Interviewer: The starting design is a 91-residue minibinder against a PadR family DNA-binding transcriptional regulator from Bacillota.

The target's sequence: MSSTPMTEATFYILLSLIHPSHGYGMMQSIKELSKGRLLMGPGTLYGVLTRMNKEGLIGLVEEEGRKKTYHITALGIEALKEEYQRLKNQVDDGKILEDLT

The binder's starting sequence: SLKRGKRIFRKVEKIIKRAMKKYKLSKRLVKMLKNHRKIARKAFRAFKALYKSGKISAAKFIELVKIALIIVKHIVEYVKKLAAEEAAAAN

The predicted pose of the binder on its target:
């Protein structure tokens, strides 16, 4: 896995796939999980999904016509947990900002 | 260790095999479980290769296999839910 931070899109896609989901379900879940801050169009979504599947972060568990259902893999869970911890560390490190008023 | 990881992964295989036999699944749902089994086997081979080459520790190898076990339980519960929905729709 790359040593660079995970993109926000990748983070929310992995979260949305803790349970199996397909394109429209993922877009809705990402909107809900991000509280509207991240809206993904289908073209962008499918491009990222293809790359994530090739990297082994997600697996294609069903394909019916153009409807593809994915689920997070063990590697995807590991990557997601590592990014969550990285973000949590930064939030903790940045707490001095709460005192600058 | 490699032996412990193989033992845990046998549980992954057993869970899928039992689900296919126990729940009278439609062809669609059997195919979903077969697809997941293929994905899980490929991932396990990759975990073994990383461990044997020294790129991950024994502890990390075991952690990855344990996560795979959690994931298979999730897909089986999802398939069971879909099977119940298919049965209700047929009535």
């Amino acid at each position: 896995m790359s040593s660079t931070p995970m993109t926000e899109a990748t983070f929310y896609i992995l979260l949305s796939l803790i349970h199996p989901s397909h394109g429209y379900g993922m877009m809705q879940s990402i909107k809900e999980l991000s509280k509207g801050r991240l809206l993904m169009g289908p073209g962008t979504l499918y491009g990222v999904l293809t790359r994530m599947n090739k990297e082994g972060l997600i697996g294609l568990v069903e394909e019916e016509g153009r409807k593809k259902t994915y689920h997070i893999t063990a590697l995807g869970i590991e990557a997601l947990k590592e990014e969550y911890q990285r973000l949590k560390n930064q939030v903790d490190d940045g707490k001095i900002l709460e005192d600058l008023t | 260790s490699l032996k412990r990881g193989k033992r845990i992964f046998r549980k992954v295989e057993k869970i899928i095999k039992r689900a296919m036999k126990k729940y009278k699944l439609s062809k669609r749902l059997v195919k979903m479980l077969k697809n997941h089994r293929k994905i899980a086997r490929k991932a396990f081979r990759a975990f073994k290769a990383l461990y044997k080459s020294g790129k991950i520790s024994a502890a990390k190898f075991i952690e990855l296999v344990k996560i795979a076990l959690i994931i298979v339980k999730h897909i089986v519960e999802y398939v069971k839910k879909l099977a119940a929905e298919e049965a209700a729709a047929a009535n």

How does the binder sit?

Designer: Its second helix lies along the target strand from Gly59 to Glu62 and reaches target Ala74 and Leu75. Its third helix meets target Thr73, the helical residues Ala74, Ile77 and Glu78, and the loop at Pro20. The structures and binding effects here may be plausible, but all are predicted, not measured. Each round is compared with the parent, meaning the best design so far.

Interviewer: What does H36L do, in the second helix?

Designer: The predicted effect is strongly negative. Binder His36 only grazes target Val61, yet with leucine no reliable bound arrangement emerges. So light a contact doesn't explain the loss.

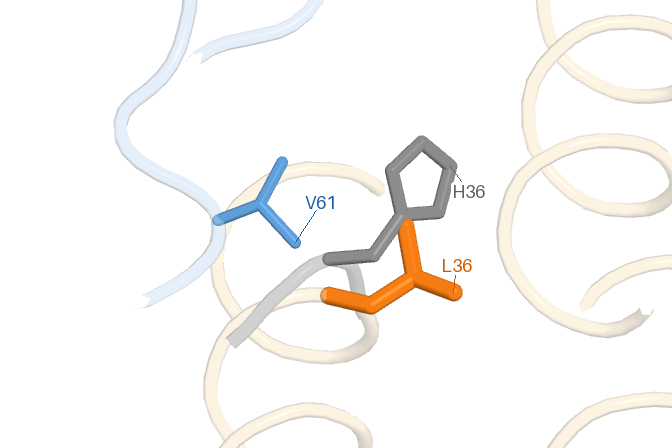
H36L beside target Val61, with the old side chain gray, the new one orange and the target blue. Only one of the repeated predictions is pictured each time, with dashes for its possible hydrogen bonds; the text goes by what most predictions agree on, which may be fewer bonds.

Interviewer: And I67M, in the third helix?

Designer: It is computed to be neutral, so the parent stays. Binder Ile67 rests against target Ala74 and Ile77. The longer methionine keeps both and reaches target Glu78, with no evident benefit.

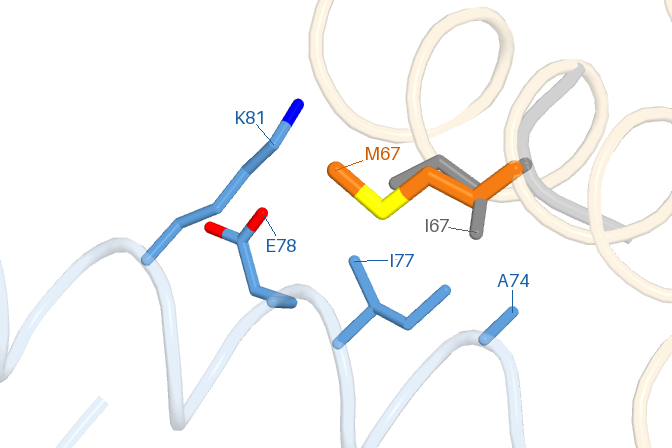
I67M with target Ala74, Ile77, Glu78 and Lys81.

Interviewer: What about M32Y, in the second helix?

Designer: That swap is computed to be unfavorable. Binder Met32 lies against target Glu62, while tyrosine leaves the binder's placement uncertain. A flexible chain may fit beside this strand more easily than a bulky ring.

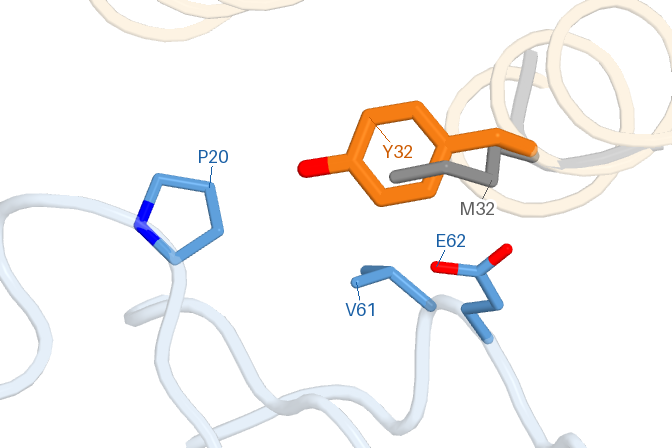
M32Y with target Pro20, Val61 and Glu62.

Interviewer: How does K60Q fare, in the third helix?

Designer: Its predicted effect is large and negative. Binder Lys60 leans on target Glu78 and forms a salt bridge with it. Glutamine gives no dependable model of the complex, which suggests the positive charge matters.

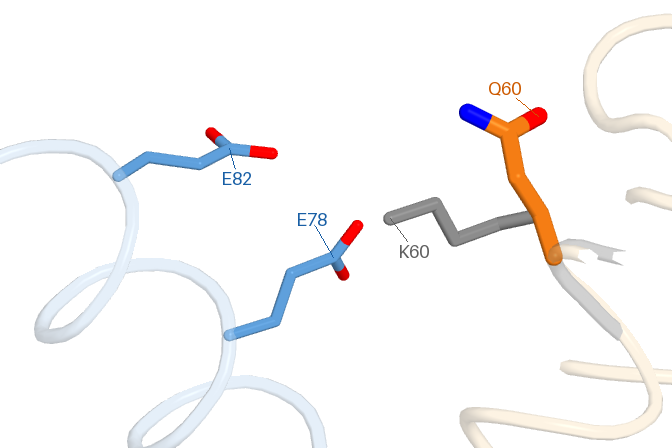
K60Q laid onto the parent's pose, with target Glu78 and Glu82.

Interviewer: And I71L, in the same helix?

Designer: The predicted effect is strongly positive, and this becomes the parent. Binder Ile71 touches target Thr73 and Ala74. Leucine keeps those and adds target His71, Ile72 and Ile77. Branching farther from the backbone probably lets it fit where the target's strand gives way to helix.

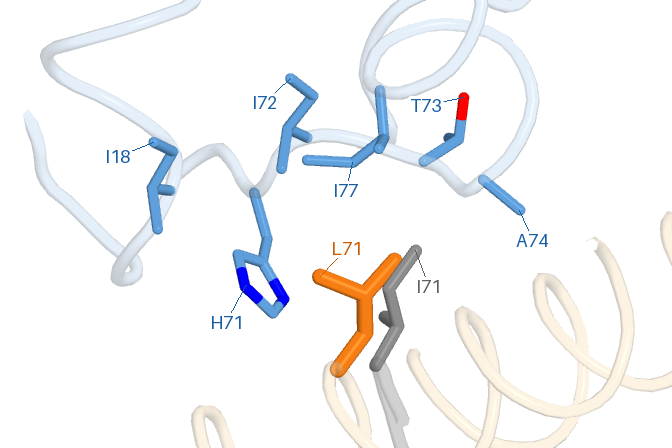
I71L with target Ile18, His71, Ile72, Thr73, Ala74 and Ile77.

Interviewer: What happens with H36F and H74I together?

Designer: The pair is computed to be highly unfavorable. In the parent, binder His36 brushes target Val61 and His71. Binder His74, in the third helix, hydrogen-bonds to the backbone of target Ile18 and rests on target His19. The variant has no trustworthy placement, and this round can't assign blame to either swap.

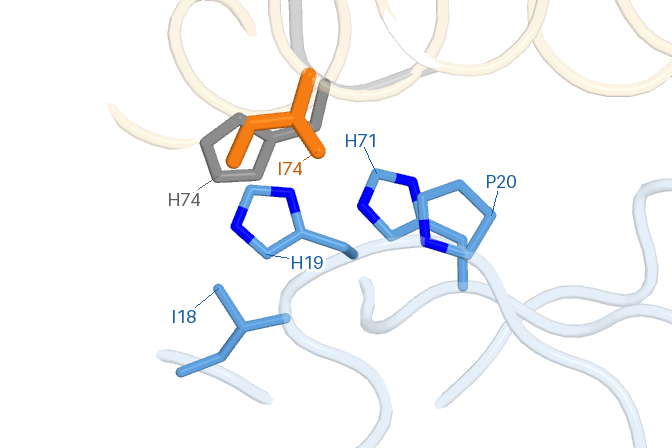
H74I laid onto the parent's pose, with target Ile18, His19, Pro20 and His71.

Interviewer: What about L71A?

Designer: The predicted effect is sharply negative. Binder Leu71 covers target His71 through Ala74, plus Ile77, whereas alanine only just reaches target His71 and Ile72. A methyl group seems too small to fill the space.

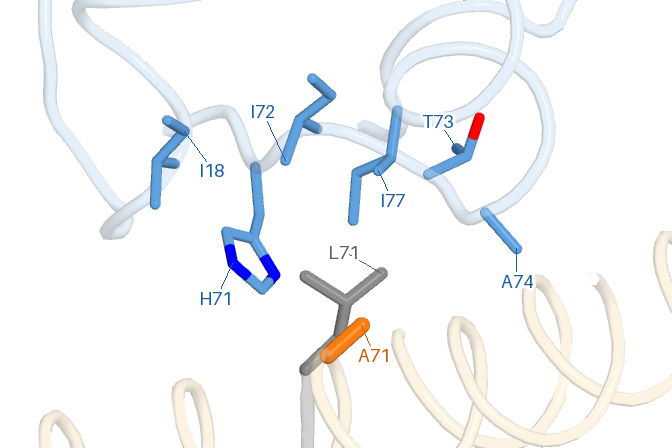
L71A with target Ile18, His71, Ile72, Thr73, Ala74 and Ile77.

Interviewer: And Y78S, farther along the third helix?

Designer: It is computed to be very unfavorable. Binder Tyr78 lies against target Pro20 and Thr69, but serine makes no lasting contact. Despite some gains elsewhere, binder Ile75 also leaves target Pro20 and Val61, and binder Glu63 loses its salt bridge to target Lys81. The ring may steady this end of the interface.

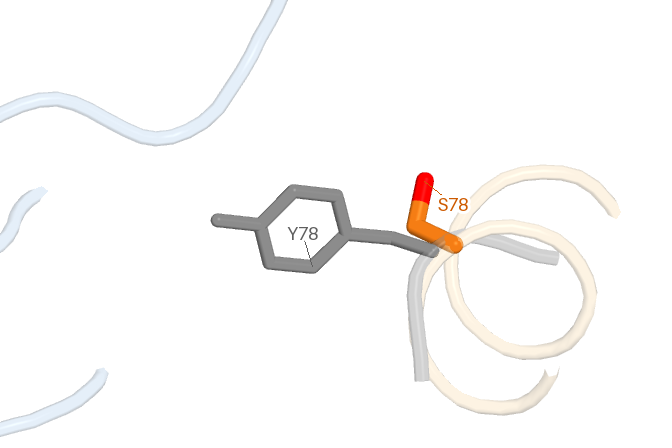
Y78S with the parent laid onto the new pose, and no target residue near enough to draw.

Interviewer: What does R28D do, in the second helix?

Designer: It has a large negative predicted effect. Binder Arg28 forms salt bridges with target Glu62 and Glu64, and with aspartate no convincing complex appears. An acid facing two acids is probably repelled.

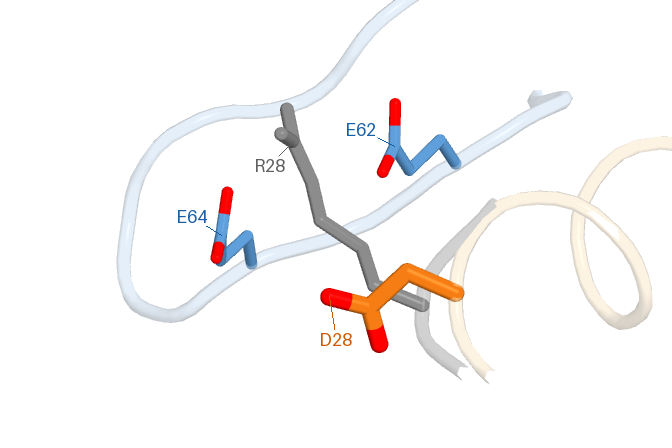
R28D with target Glu62 and Glu64.

Interviewer: And A43D, in the same helix?

Designer: That is computed to be highly favorable, and it joins Leu71 in the parent. Binder Ala43 has no consistent contact. Aspartate sits against target Ala74 and hydrogen-bonds to the backbone of target Ala74 and Leu75. It likely caps the start of that helix, where free backbone NH groups welcome a carboxylate. Binder Ile39 also gains packing on target Leu60 and Val61, as does binder Phe47 on target Leu75.

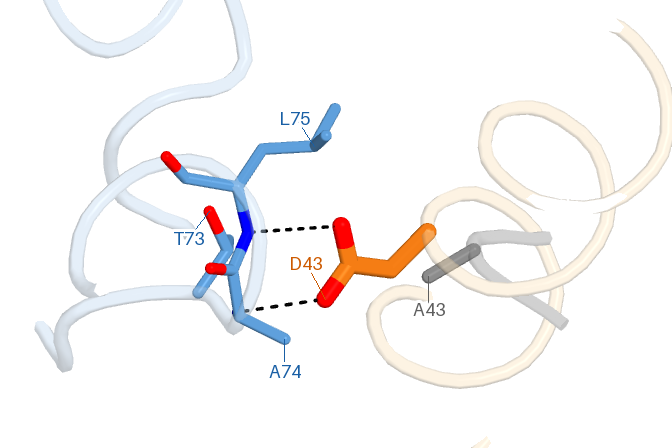
A43D with target Thr73, Ala74 and Leu75.

Interviewer: How does H36Y fare?

Designer: The predicted effect is neutral, so histidine stays. Tyrosine settles against target Val61 and His71, which binder His36 only skims. A large ring can therefore fit in this parent, so bulk alone is a doubtful explanation for the earlier results here.

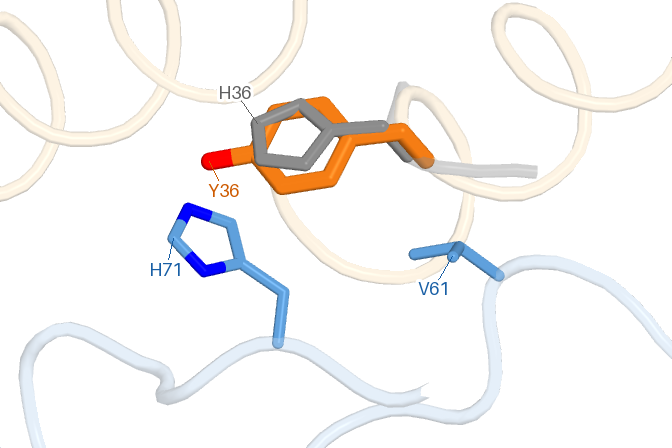
H36Y with target Val61 and His71.

Interviewer: What about Y78R?

Designer: This swap is computed to be strongly unfavorable. Arginine keeps the tyrosine's contact with target Pro20 but drops target Thr69. Contacts shift elsewhere too, including loss of the bridge from binder Arg28 to target Glu64. A flat ring may suit the proline better than a flexible, charged chain.

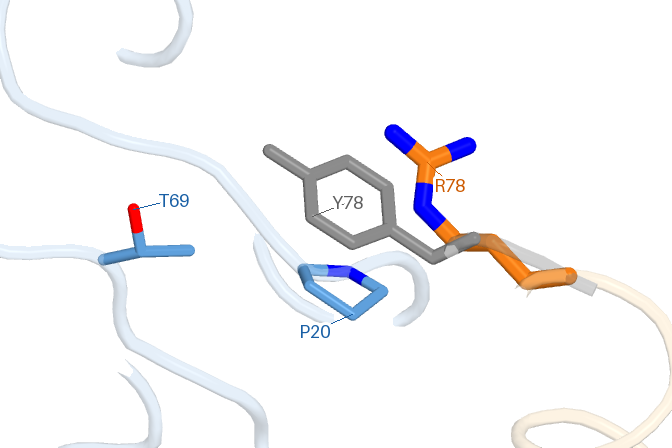
Y78R with target Pro20 and Thr69.

Interviewer: What happens with F47I and H74I together?

Designer: Their predicted effect is positive, and both enter the parent. In the second helix, binder Ile47 keeps the phenylalanine's contact with target Leu75 but not Ala74. Binder Ile74 gives up the hydrogen bond to target Ile18, stays on target His19 and adds target His71. Neither swap can take sole credit. H74I also belongs to the earlier unfavorable pair, but its partner and parent both differ there.

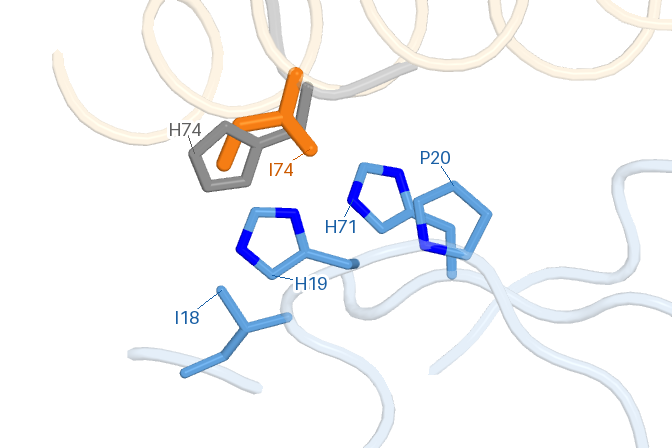
H74I with target Ile18, His19, Pro20 and His71.

Interviewer: And I67M on this parent?

Designer: Again it is computed to be neutral, and it isn't kept. Both side chains touch target Ala74 and Ile77, so either nonpolar shape seems adequate.

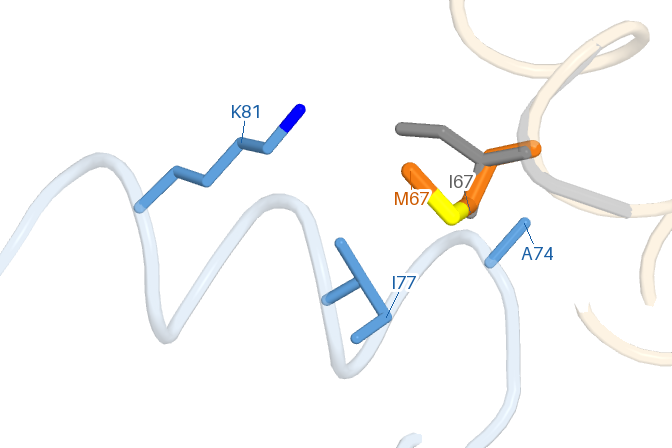
I67M with target Ala74, Ile77 and Lys81.

Interviewer: How about L64I with L71R, both in the third helix?

Designer: Together, their predicted effect is negative. Binder Ile64 retains the leucine's contact with target Glu78 and adds target Ala74. Binder Arg71 stays on target His71 and Thr73 and hydrogen-bonds to the backbone of target Ile72, but loses packing on target Ile72, Ala74 and Ile77. That lost nonpolar fit may be the cost, though the round doesn't separate the swaps.

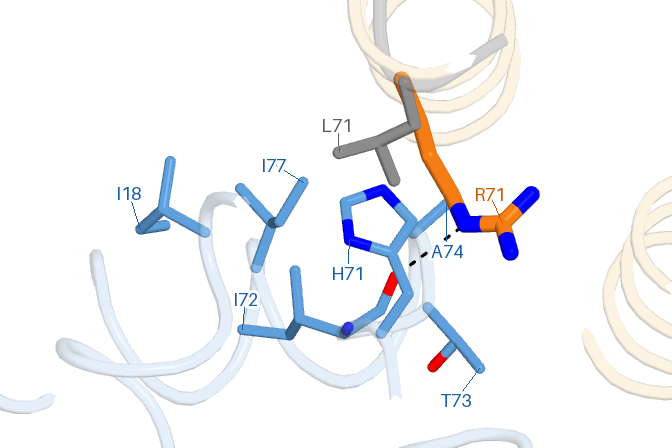
L71R with target Ile18, His71, Ile72, Thr73, Ala74 and Ile77.

Interviewer: What does I75E do, in the same helix?

Designer: Little change is predicted, and the parent stands. Binder Ile75 nestles against target Pro20 and Val61, while glutamate instead hydrogen-bonds to target His71. The polar contact may roughly repay the lost packing.

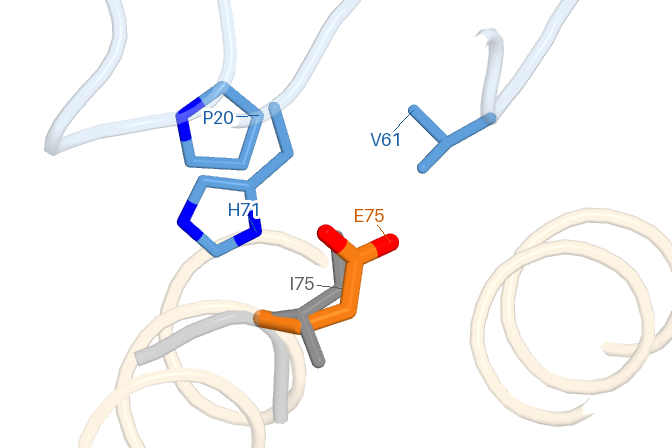
I75E with target Pro20, Val61 and His71.

Interviewer: And D43E?

Designer: It is computed to be about even, so aspartate remains. Glutamate preserves the hydrogen bonds to the backbone of target Ala74 and Leu75, and adds a hydrogen bond to target Thr73 and packing on Leu75. Meanwhile, binder Ile39 comes off target Val61. The shared carboxylate seems to matter more than chain length.

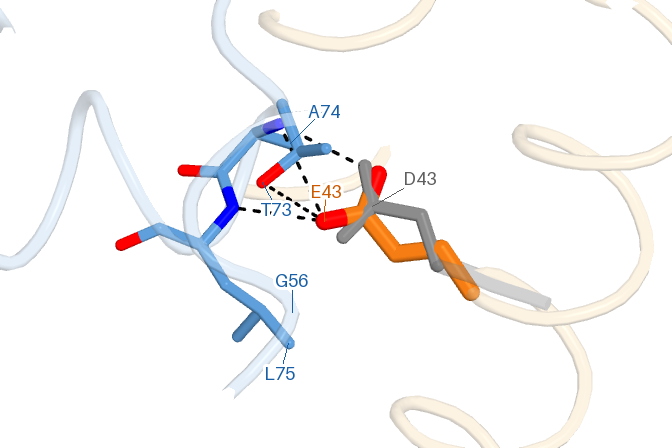
D43E with target Gly56, Thr73, Ala74 and Leu75.

Interviewer: Which design is best overall?

Designer: The one carrying A43D, F47I, I71L and H74I. It is computed to be far more favorable than the start, with a confidently modelled interface.

Its sequence: SLKRGKRIFRKVEKIIKRAMKKYKLSKRLVKMLKNHRKIARKDFRAIKALYKSGKISAAKFIELVKIALILVKIIVEYVKKLAAEEAAAAN

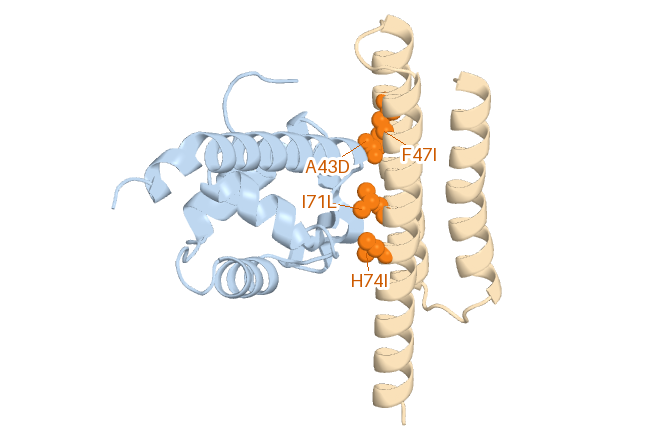
The whole final complex, with the target pale blue, the binder pale orange and side chains that differ from the start as orange spheres.

Interviewer: So what does this target want from a binder?

Designer: The predictions favor an acid at binder position 43, facing the backbone of target Ala74 and Leu75, and leucine at binder position 71, where the target's strand meets its helix. They favor tyrosine at binder position 78, against target Pro20. They also favor positive charges opposite the target's acids, with binder Arg28 at Glu62 and Glu64, and binder Lys60 at Glu78.

Isoleucines at binder positions 47 and 74 are favored as a pair. Binder Asn35 and Ile39 line the target strand, though no swap tests them. There is latitude in the binder for methionine at 67, glutamate at 75 and tyrosine at 36.

The predictions argue against shrinking binder Leu71, replacing Tyr78 with serine or arginine, reversing the charge at 28 or removing it at 60, and placing tyrosine at 32 or leucine at 36.